# Changing a nanobody's side chains against CyaY

The target is the iron-sulfur cluster assembly protein CyaY from Actinobacillus pleuropneumoniae serotype 5b.

Target sequence: MNVAEFHQKVEQVWQQIEEKIDDEALSIDTEIHGAVCTLTFDDESQIIINKQEAMLELWLASKLGGFHFAFRDGEWVTAEGRSFWTHLEEAFARHGEQISF

Starting nanobody, numbered sequentially along the chain: EVQLVESGGGLVQAGGSLRLFCAASGFTFELYTMAWLRQAPGKRREWVAYIDLFGDIEYADSVRDRFTISRDNAKNTVSLQMNSLKPEDTAIYFCAAAFGPPRDPEDLVSKIEHWGQGTQVTVSS

Co-folded model of the target and the binder:
Amino acid sequence: MNVAEFHQKVEQVWQQIEEKIDDEALSIDTEIHGAVCTLTFDDESQIIINKQEAMLELWLASKLGGFHFAFRDGEWVTAEGRSFWTHLEEAFARHGEQISF
Amino acid sequence: EVQLVESGGGLVQAGGSLRLFCAASGFTFELYTMAWLRQAPGKRREWVAYIDLFGDIEYADSVRDRFTISRDNAKNTVSLQMNSLKPEDTAIYFCAAAFGPPRDPEDLVSKIEHWGQGTQVTVSS
Repeated sequence: MNVAEFHQKVEQVWQQIEEKIDDEALSIDTEIHGAVCTLTFDDESQIIINKQEAMLELWLASKLGGFHFAFRDGEWVTAEGRSFWTHLEEAFARHGEQISF
Repeated sequence: EVQLVESGGGLVQAGGSLRLFCAASGFTFELYTMAWLRQAPGKRREWVAYIDLFGDIEYADSVRDRFTISRDNAKNTVSLQMNSLKPEDTAIYFCAAAFGPPRDPEDLVSKIEHWGQGTQVTVSS
């Protein structure tokens, strides 16, 4: 995957997140500034998603910790093979929101 | 290139104060837990304090109420104010960085991705 393809894949992730939040009418403030997507919940807690161009990775931080995802075989996965979307759903649940991507 | 550069170490008498600084570059500083660890002669490296990306702070019991960690995301710096210093605070102090918050203080060291080279603090009686 080259850098241009990386940015295209990450843009799809941003779009999926924004669309799902909107479809579910969730009270979550979504801000995307450069390489960082910040989701702010009603209690002011946050989930941070960061694109790391040099590594061609997505990075996710929440109260559950920090995780790194590479794009492999059509999926964003950790080194252990866990899906980005599974981790994101678990992070949402920690912040009190049930969601399925 | 990731760099963590400590400064502010030196010799100070017991009861005195010292402020350490760590200048960071080469990574998205505001997304990292920043930490101070120390290693006294003949001892294991131990964590001292950390401040995560959400602003949550923890201190080791031995320094609680005497040390204050803070960060400045605009300047990419983290500092450690050390008051009421004791001879047992003598150590090399290391700045460290880990992505995301630790789940607990004991998990922090295993998650550290970047280390500074350290700055010496010597507290004389």

All structures and binding effects described here are predicted by computation, and none is measured.

## Candidate 1: Leu31Phe and Asp56Lys

Were the starting binder, the initial reference, to take on Leu31Phe and Asp56Lys, the predicted result would be a large loss of binding. Its Leu31, in CDR1, rests against target Ile48 and Asn50, while its Asp56, in CDR2, has no steady partner. The changed binder cannot be placed reliably, so contacts do not explain the loss.

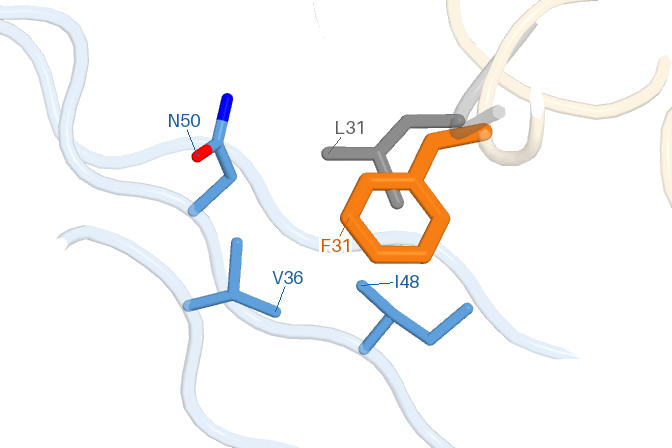
Leu31Phe near target Val36, Ile48 and Asn50, with the old side chain gray, the new one orange and target residues blue. These views use one predicted model apiece and draw its polar contacts as dashes; some don't hold up in repeat predictions, and the text doesn't count them.

## Candidate 2: Leu31Phe and Arg103Leu

The predicted effect of Leu31Phe with Arg103Leu, judged against the reference, is reduced binding. The larger Phe31 additionally reaches target Val36, and Leu103 in CDR3 settles against target Leu64, which the arginine only grazed. However, binder Tyr32 leaves target Trp59, and binder Glu113 loses its hydrogen bond to target His68. These losses may outweigh the new packing.

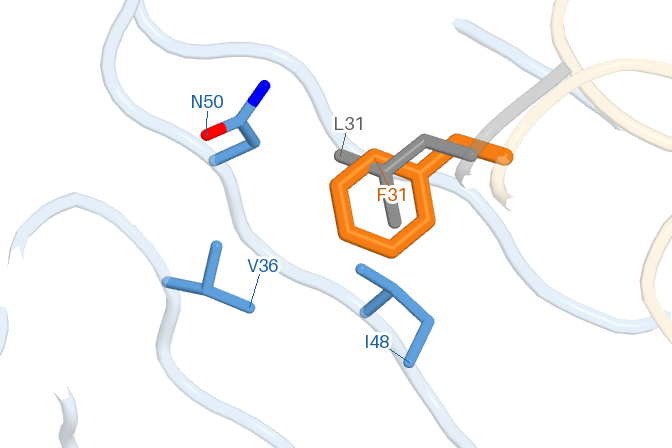
Leu31Phe beside target Val36, Ile48 and Asn50.

## Candidate 3: Phe99Leu and Arg103Phe

Consider Phe99Leu with Arg103Phe. The pair is predicted to hurt binding severely. In the reference, Phe99 of CDR3 lies across target Trp59, Leu60, Ala61, Gly66 and His68. Leucine may cover that patch less well than a broad, flat ring, but no dependable pose emerges, and Arg103Phe may share the blame.

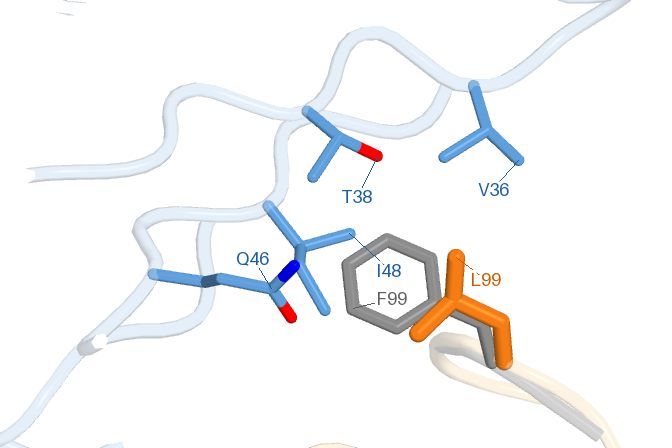
Phe99Leu, with the old binder laid onto the new pose, near target Val36, Thr38, Gln46 and Ile48.

## Candidate 4: Phe54Trp and Pro102Val

The variant carrying Phe54Trp and Pro102Val shows a gain in predicted affinity and becomes the reference. In CDR2, Phe54 leaned on target Gln46 and Ser62. Tryptophan keeps the serine contact and hydrogen-bonds to the glutamine, and its ring offers an NH donor that phenylalanine lacks. Neither residue at binder position 102 touches the target steadily, so tryptophan is the likelier contributor, although its effect is not isolated.

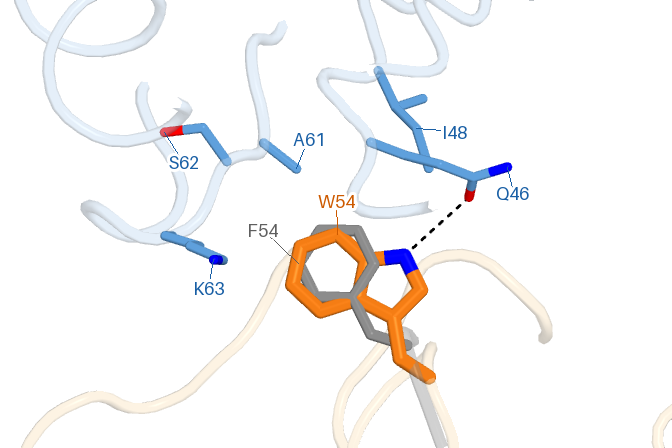
Phe54Trp among target Gln46, Ile48, Ala61, Ser62 and Lys63.

## Candidate 5: Gly100Ala and Lys111Tyr

Were the binder to adopt Gly100Ala and Lys111Tyr, modelled binding would fall sharply. In CDR3, Gly100 just brushes target Ala61, and binder Lys111 grazes target Gly66. The candidate finds no convincing placement. The loop may need glycine's small size or backbone freedom, though the tyrosine could also be responsible.

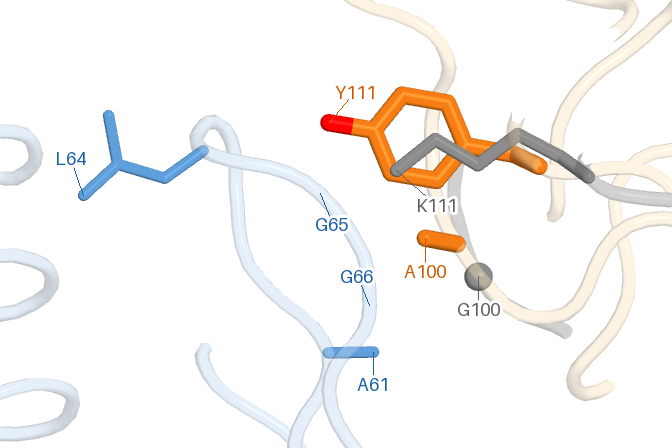
Gly100Ala and Lys111Tyr with target Ala61, Leu64, Gly65 and Gly66.

## Candidate 6: Thr28Ser and Arg103Ser

The computed effect of Thr28Ser with Arg103Ser on binding is roughly neutral, and the reference stays. Either residue at binder position 28 only skims target Gln52. In the reference, Arg103 lies against target Leu64 but also near the positively charged target Arg94. Serine gives up both the packing and the likely repulsion, which may cancel out.

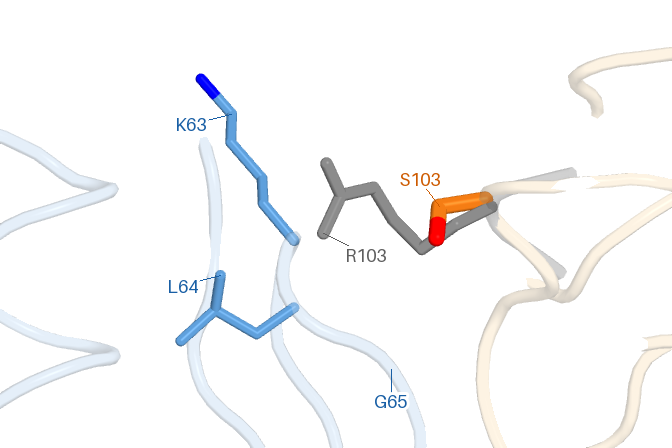
Arg103Ser beside target Lys63, Leu64 and Gly65.

## Candidate 7: Leu31Tyr and Arg103Leu

Take Leu31Tyr with Arg103Leu. Together they are expected to weaken binding. Tyr31 keeps target Ile48 and trades target Asn50 for Val36, while binder Leu103 holds target Leu64. Elsewhere, binder Thr28 gains a hydrogen bond to target Asn50, and binder Phe99 loses target Gly66. As in candidate 2, a ring at position 31 may disturb the fit of the other loops.

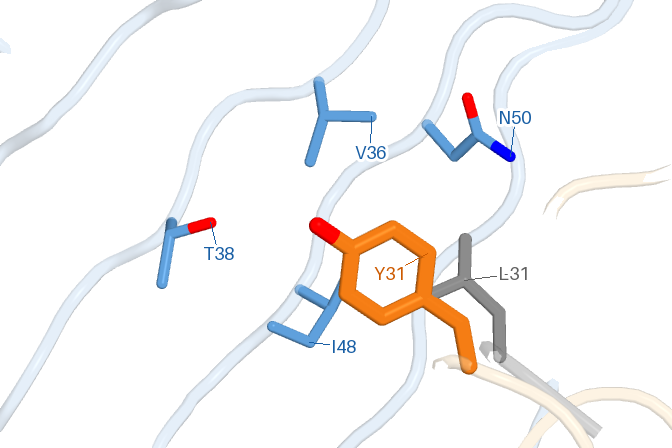
Leu31Tyr with target Val36, Thr38, Ile48 and Asn50.

## Candidate 8: Gly100Gln and Arg103Asp

Assessed against the target, the variant with Gly100Gln and Arg103Asp shows a large loss of predicted affinity. Its pose is too uncertain to interpret. Glutamine may crowd the place where glycine approached target Ala61, and a short, charged aspartate seems a poor partner for target Leu64.

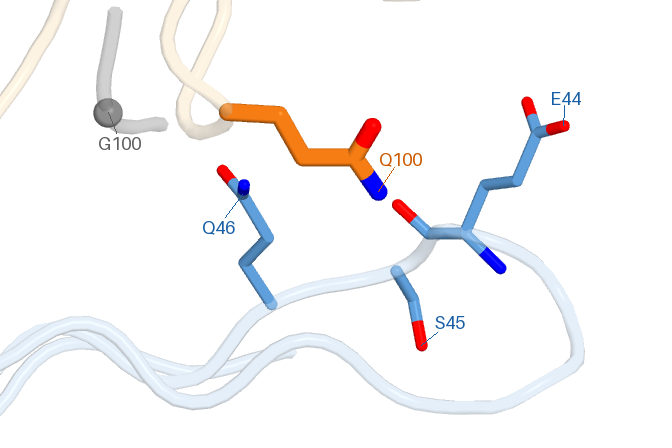
Gly100Gln, with the old binder laid onto the new pose, near target Glu44, Ser45 and Gln46.

## Candidate 9: Tyr32Phe and Trp54Ile

If the binder took on Tyr32Phe and Trp54Ile, the expected result would be much weaker binding. Its Tyr32, lightly touching target Trp59, loses a hydroxyl. Isoleucine lacks the ring and donor of binder Trp54, which met target Ser62 and Gln46. With no trustworthy pose, the cause remains open.

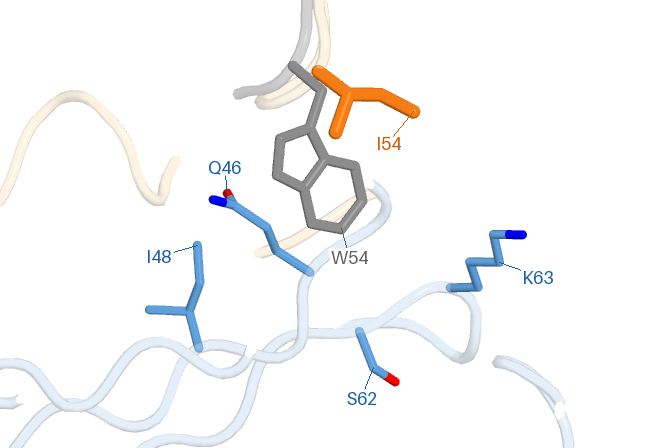
Trp54Ile near target Gln46, Ile48, Ser62 and Lys63.

## Candidate 10: Leu31His and Trp54Leu

The effect of Leu31His with Trp54Leu, relative to the reference, is a steep reduction in predicted binding. Histidine brings polarity to the position facing target Ile48, and leucine removes the ring beside target Gln46 and Ser62. Either could be costly, but the binder has no reliable placement to show which.

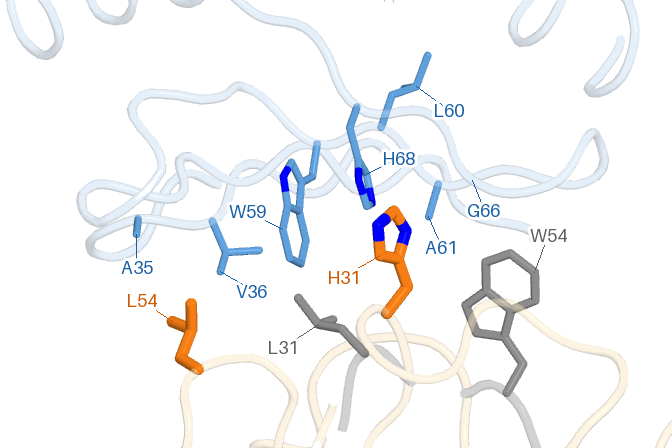
Leu31His and Trp54Leu with target Ala35, Val36, Trp59, Leu60, Ala61, Gly66 and His68.

## Candidate 11: Arg103Leu and Asp107Glu

Consider Arg103Leu with Asp107Glu. The pair is predicted to help binding, and it becomes the reference. Leu103 preserves the packing against target Leu64 while removing a positive charge near target Arg94, plausibly keeping what serine sacrificed in candidate 6. Binder position 107 has no steady contact before or after. Unlike candidates 2 and 7, this binder retains Leu31.

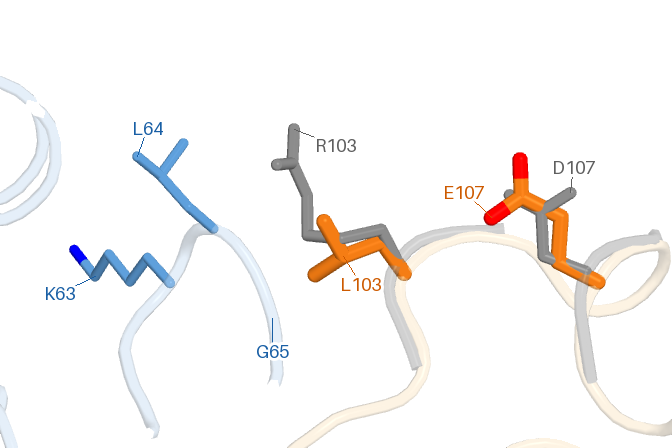
Arg103Leu and Asp107Glu with target Lys63, Leu64 and Gly65.

## Candidate 12: Leu103Glu and Glu113Asp

The variant combining Leu103Glu and Glu113Asp suffers a large drop in computed affinity. Glu103 merely skirts the target loop from Lys63 to Gly65. Binder Asp113 lies against target Trp59 without the hydrogen bond to target His68, perhaps because it is too short. Binder Trp54 also loses its bond to target Gln46, so the disturbance extends beyond CDR3.

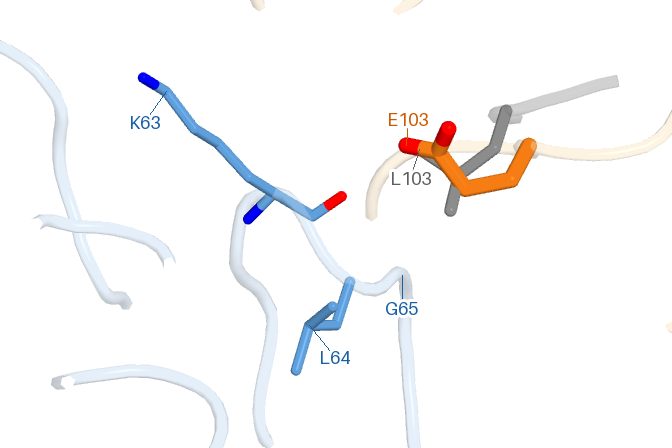
Leu103Glu beside target Lys63, Leu64 and Gly65.

## Candidate 13: Tyr32Arg and Pro101Leu

Were Tyr32Arg and Pro101Leu introduced, predicted binding would be far weaker. In the reference, Tyr32 rests on target Trp59 and binder Pro101 on target Gly65. No credible pose remains. Losing an aromatic partner for the tryptophan, or proline's restraint on CDR3, might account for this.

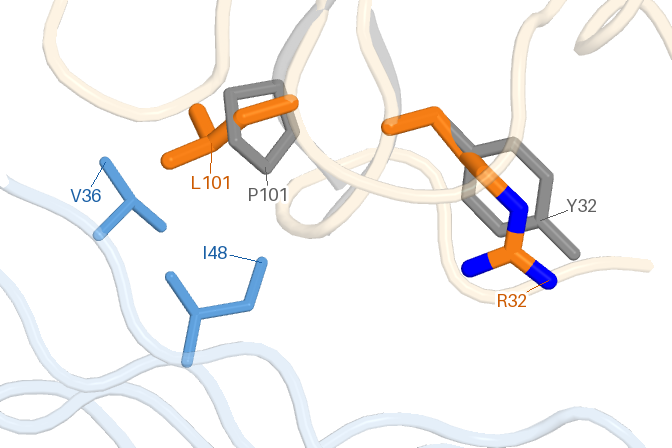
Pro101Leu and Tyr32Arg, with the old binder laid onto the new pose, near target Val36 and Ile48.

## Candidate 14: Gly100Met and Glu113Leu

The modelled effect of Gly100Met with Glu113Leu is a large reduction in binding. Met100 reaches target Trp59, Gly66 and Phe67, but the side chain of binder Leu113 cannot hydrogen-bond to target His68. The pose shifts, separating binder Phe99 from target Leu60 and breaking the bond to target Gln46. The added hydrophobic contact apparently comes at the expense of the existing fit.

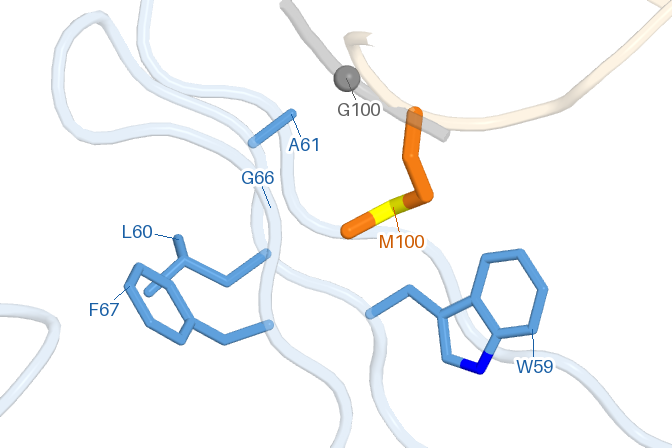
Gly100Met among target Trp59, Leu60, Ala61, Gly66 and Phe67.

## Candidate 15: Leu53Phe and Trp54Phe

Now take Leu53Phe with Trp54Phe. They are predicted to hurt binding greatly. Binder Leu53 only grazes target Ile48 and Ala61, while binder Trp54 engages target Gln46 and Ser62. The new pose is uncertain. Since the starting binder accommodates Phe54, extra bulk at position 53 is a reasonable suspect.

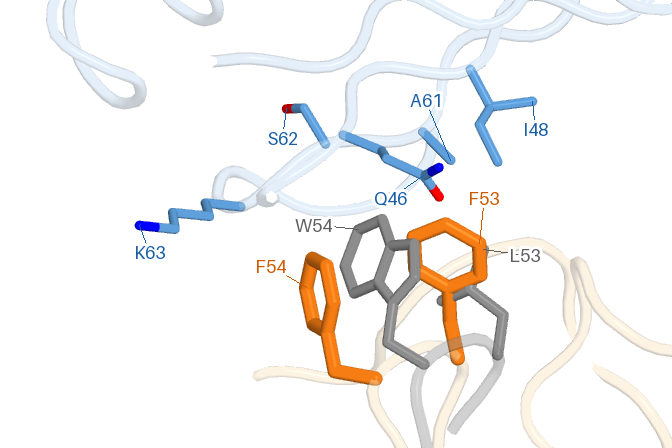
Trp54Phe and Leu53Phe near target Gln46, Ile48, Ala61, Ser62 and Lys63.

## Candidate 16: Asp56Lys and Glu107Asp

The variant with Asp56Lys and Glu107Asp shows essentially unchanged predicted affinity, and the reference is kept. Neither position contacts the target steadily in either form. Restoring Asp107 at no evident cost suggests that Arg103Leu supplied the gain in candidate 11.

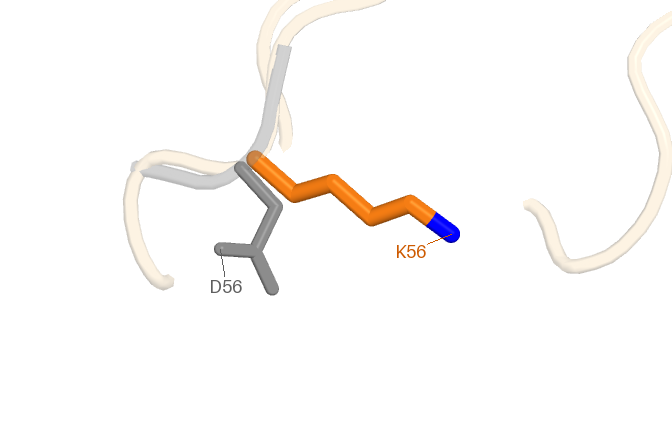
Asp56Lys, with no target residue close enough to be drawn.

## Candidate 17: Leu31Asn and Leu103Gln

Were the binder to acquire Leu31Asn and Leu103Gln, the computed result would be a heavy loss of binding. Asn31 retains target Ile48 but loses target Asn50. Binder Gln103 stays on target Leu64 and hydrogen-bonds to the backbone of target Lys63, while binder Trp54 loses its bond to target Gln46. Burying polar amides in place of leucines may cost more than the new bond returns.

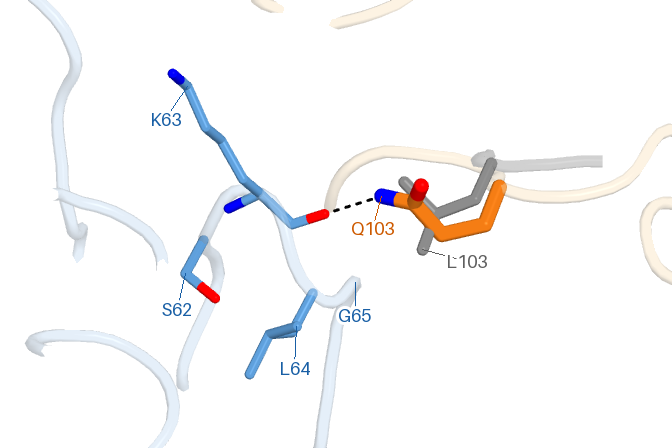
Leu103Gln with target Ser62, Lys63, Leu64 and Gly65.

## Candidate 18: Leu103Tyr and Glu113Gln

Judged against the reference, the effect of Leu103Tyr with Glu113Gln is a large fall in predicted binding. Tyr103 leaves target Leu64 for Lys63, bonding to its backbone. Binder Gln113 still bonds to target His68 and also meets target Trp59, but the bond to target Gln46 disappears. The lost leucine packing or the missing negative charge could each matter.

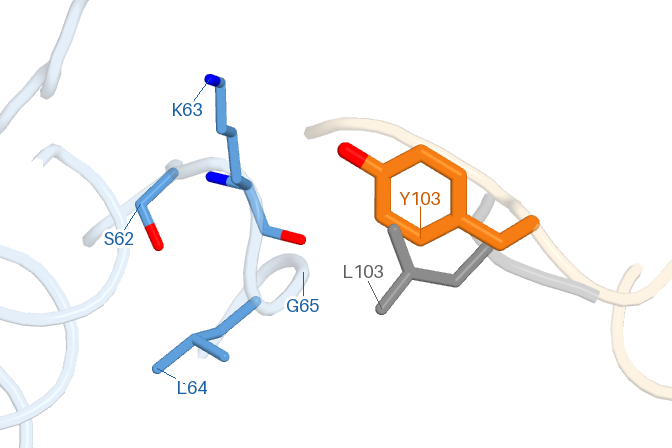
Leu103Tyr with target Ser62, Lys63, Leu64 and Gly65.

## Candidate 19: Phe29Ile and Leu31Phe

Consider Phe29Ile with Leu31Phe. The pair improves predicted binding and becomes the reference. Phe31 covers target Val36 and Ile48, releasing target Asn50, which binder Phe99 picks up as it leaves target Gly66. Binder Trp54 gains target Lys63 but loses its bond to target Gln46, and binder Pro101 adds target Ser62.

Binder position 29 has no steady target contact, yet a smaller residue there may let CDR1 accommodate the ring. Other changes accumulated since candidates 1 and 2 could also explain why Phe31 now fares differently.

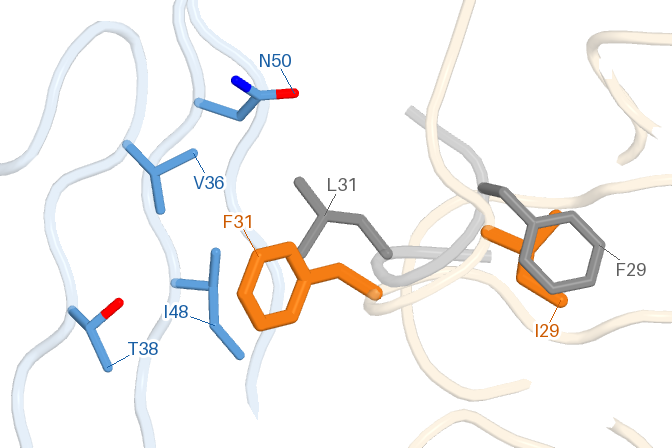
Leu31Phe and Phe29Ile near target Val36, Thr38, Ile48 and Asn50.

## What CyaY wants from a binder

Candidate 19 is the best design overall, with far better predicted binding than the start. It carries Phe29Ile, Leu31Phe, Phe54Trp, Pro102Val, Arg103Leu and Asp107Glu, and its interface is modelled with confidence.

Final sequence: EVQLVESGGGLVQAGGSLRLFCAASGFTIEFYTMAWLRQAPGKRREWVAYIDLWGDIEYADSVRDRFTISRDNAKNTVSLQMNSLKPEDTAIYFCAAAFGPVLDPEELVSKIEHWGQGTQVTVSS

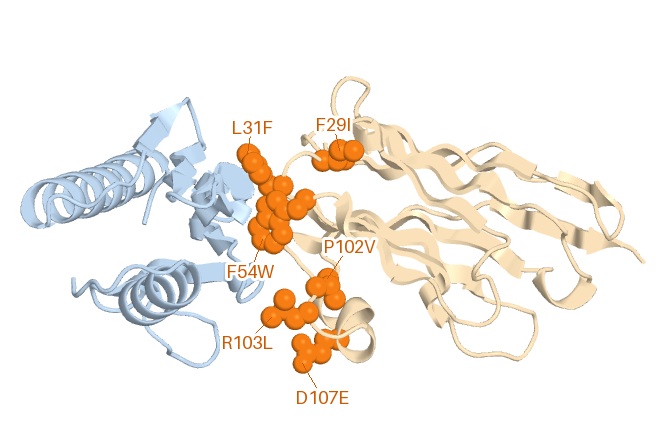
The whole final complex, with the target pale blue, the binder pale orange and side chains that differ from the start as orange spheres.

The predictions favor aromatic side chains over the target's strands: binder Phe99 across target Asn50, Trp59, Leu60 and Ala61, and binder Tyr32 against target Trp59. Facing target Ile48, binder position 31 suits leucine or, in the final setting with Ile29, phenylalanine. Tryptophan is favored at binder position 54, although its hydrogen bond to target Gln46 appears dispensable.

Around the target's loop, the predictions favor binder Pro101 against target Ser62 and Gly65, and an uncharged, aliphatic Leu103 against target Leu64. Hydrogen bonds run from binder Lys111 to the backbone of target Gly66 and from binder Glu113 to target His68.

They disfavor candidates that enlarge binder Gly100, put aliphatic residues at 54 or 99, place histidine or asparagine at 31, exchange Leu103 for glutamate, glutamine or tyrosine, or replace Glu113. Because the changes come in pairs, each preference is an inference that may depend on its neighbors.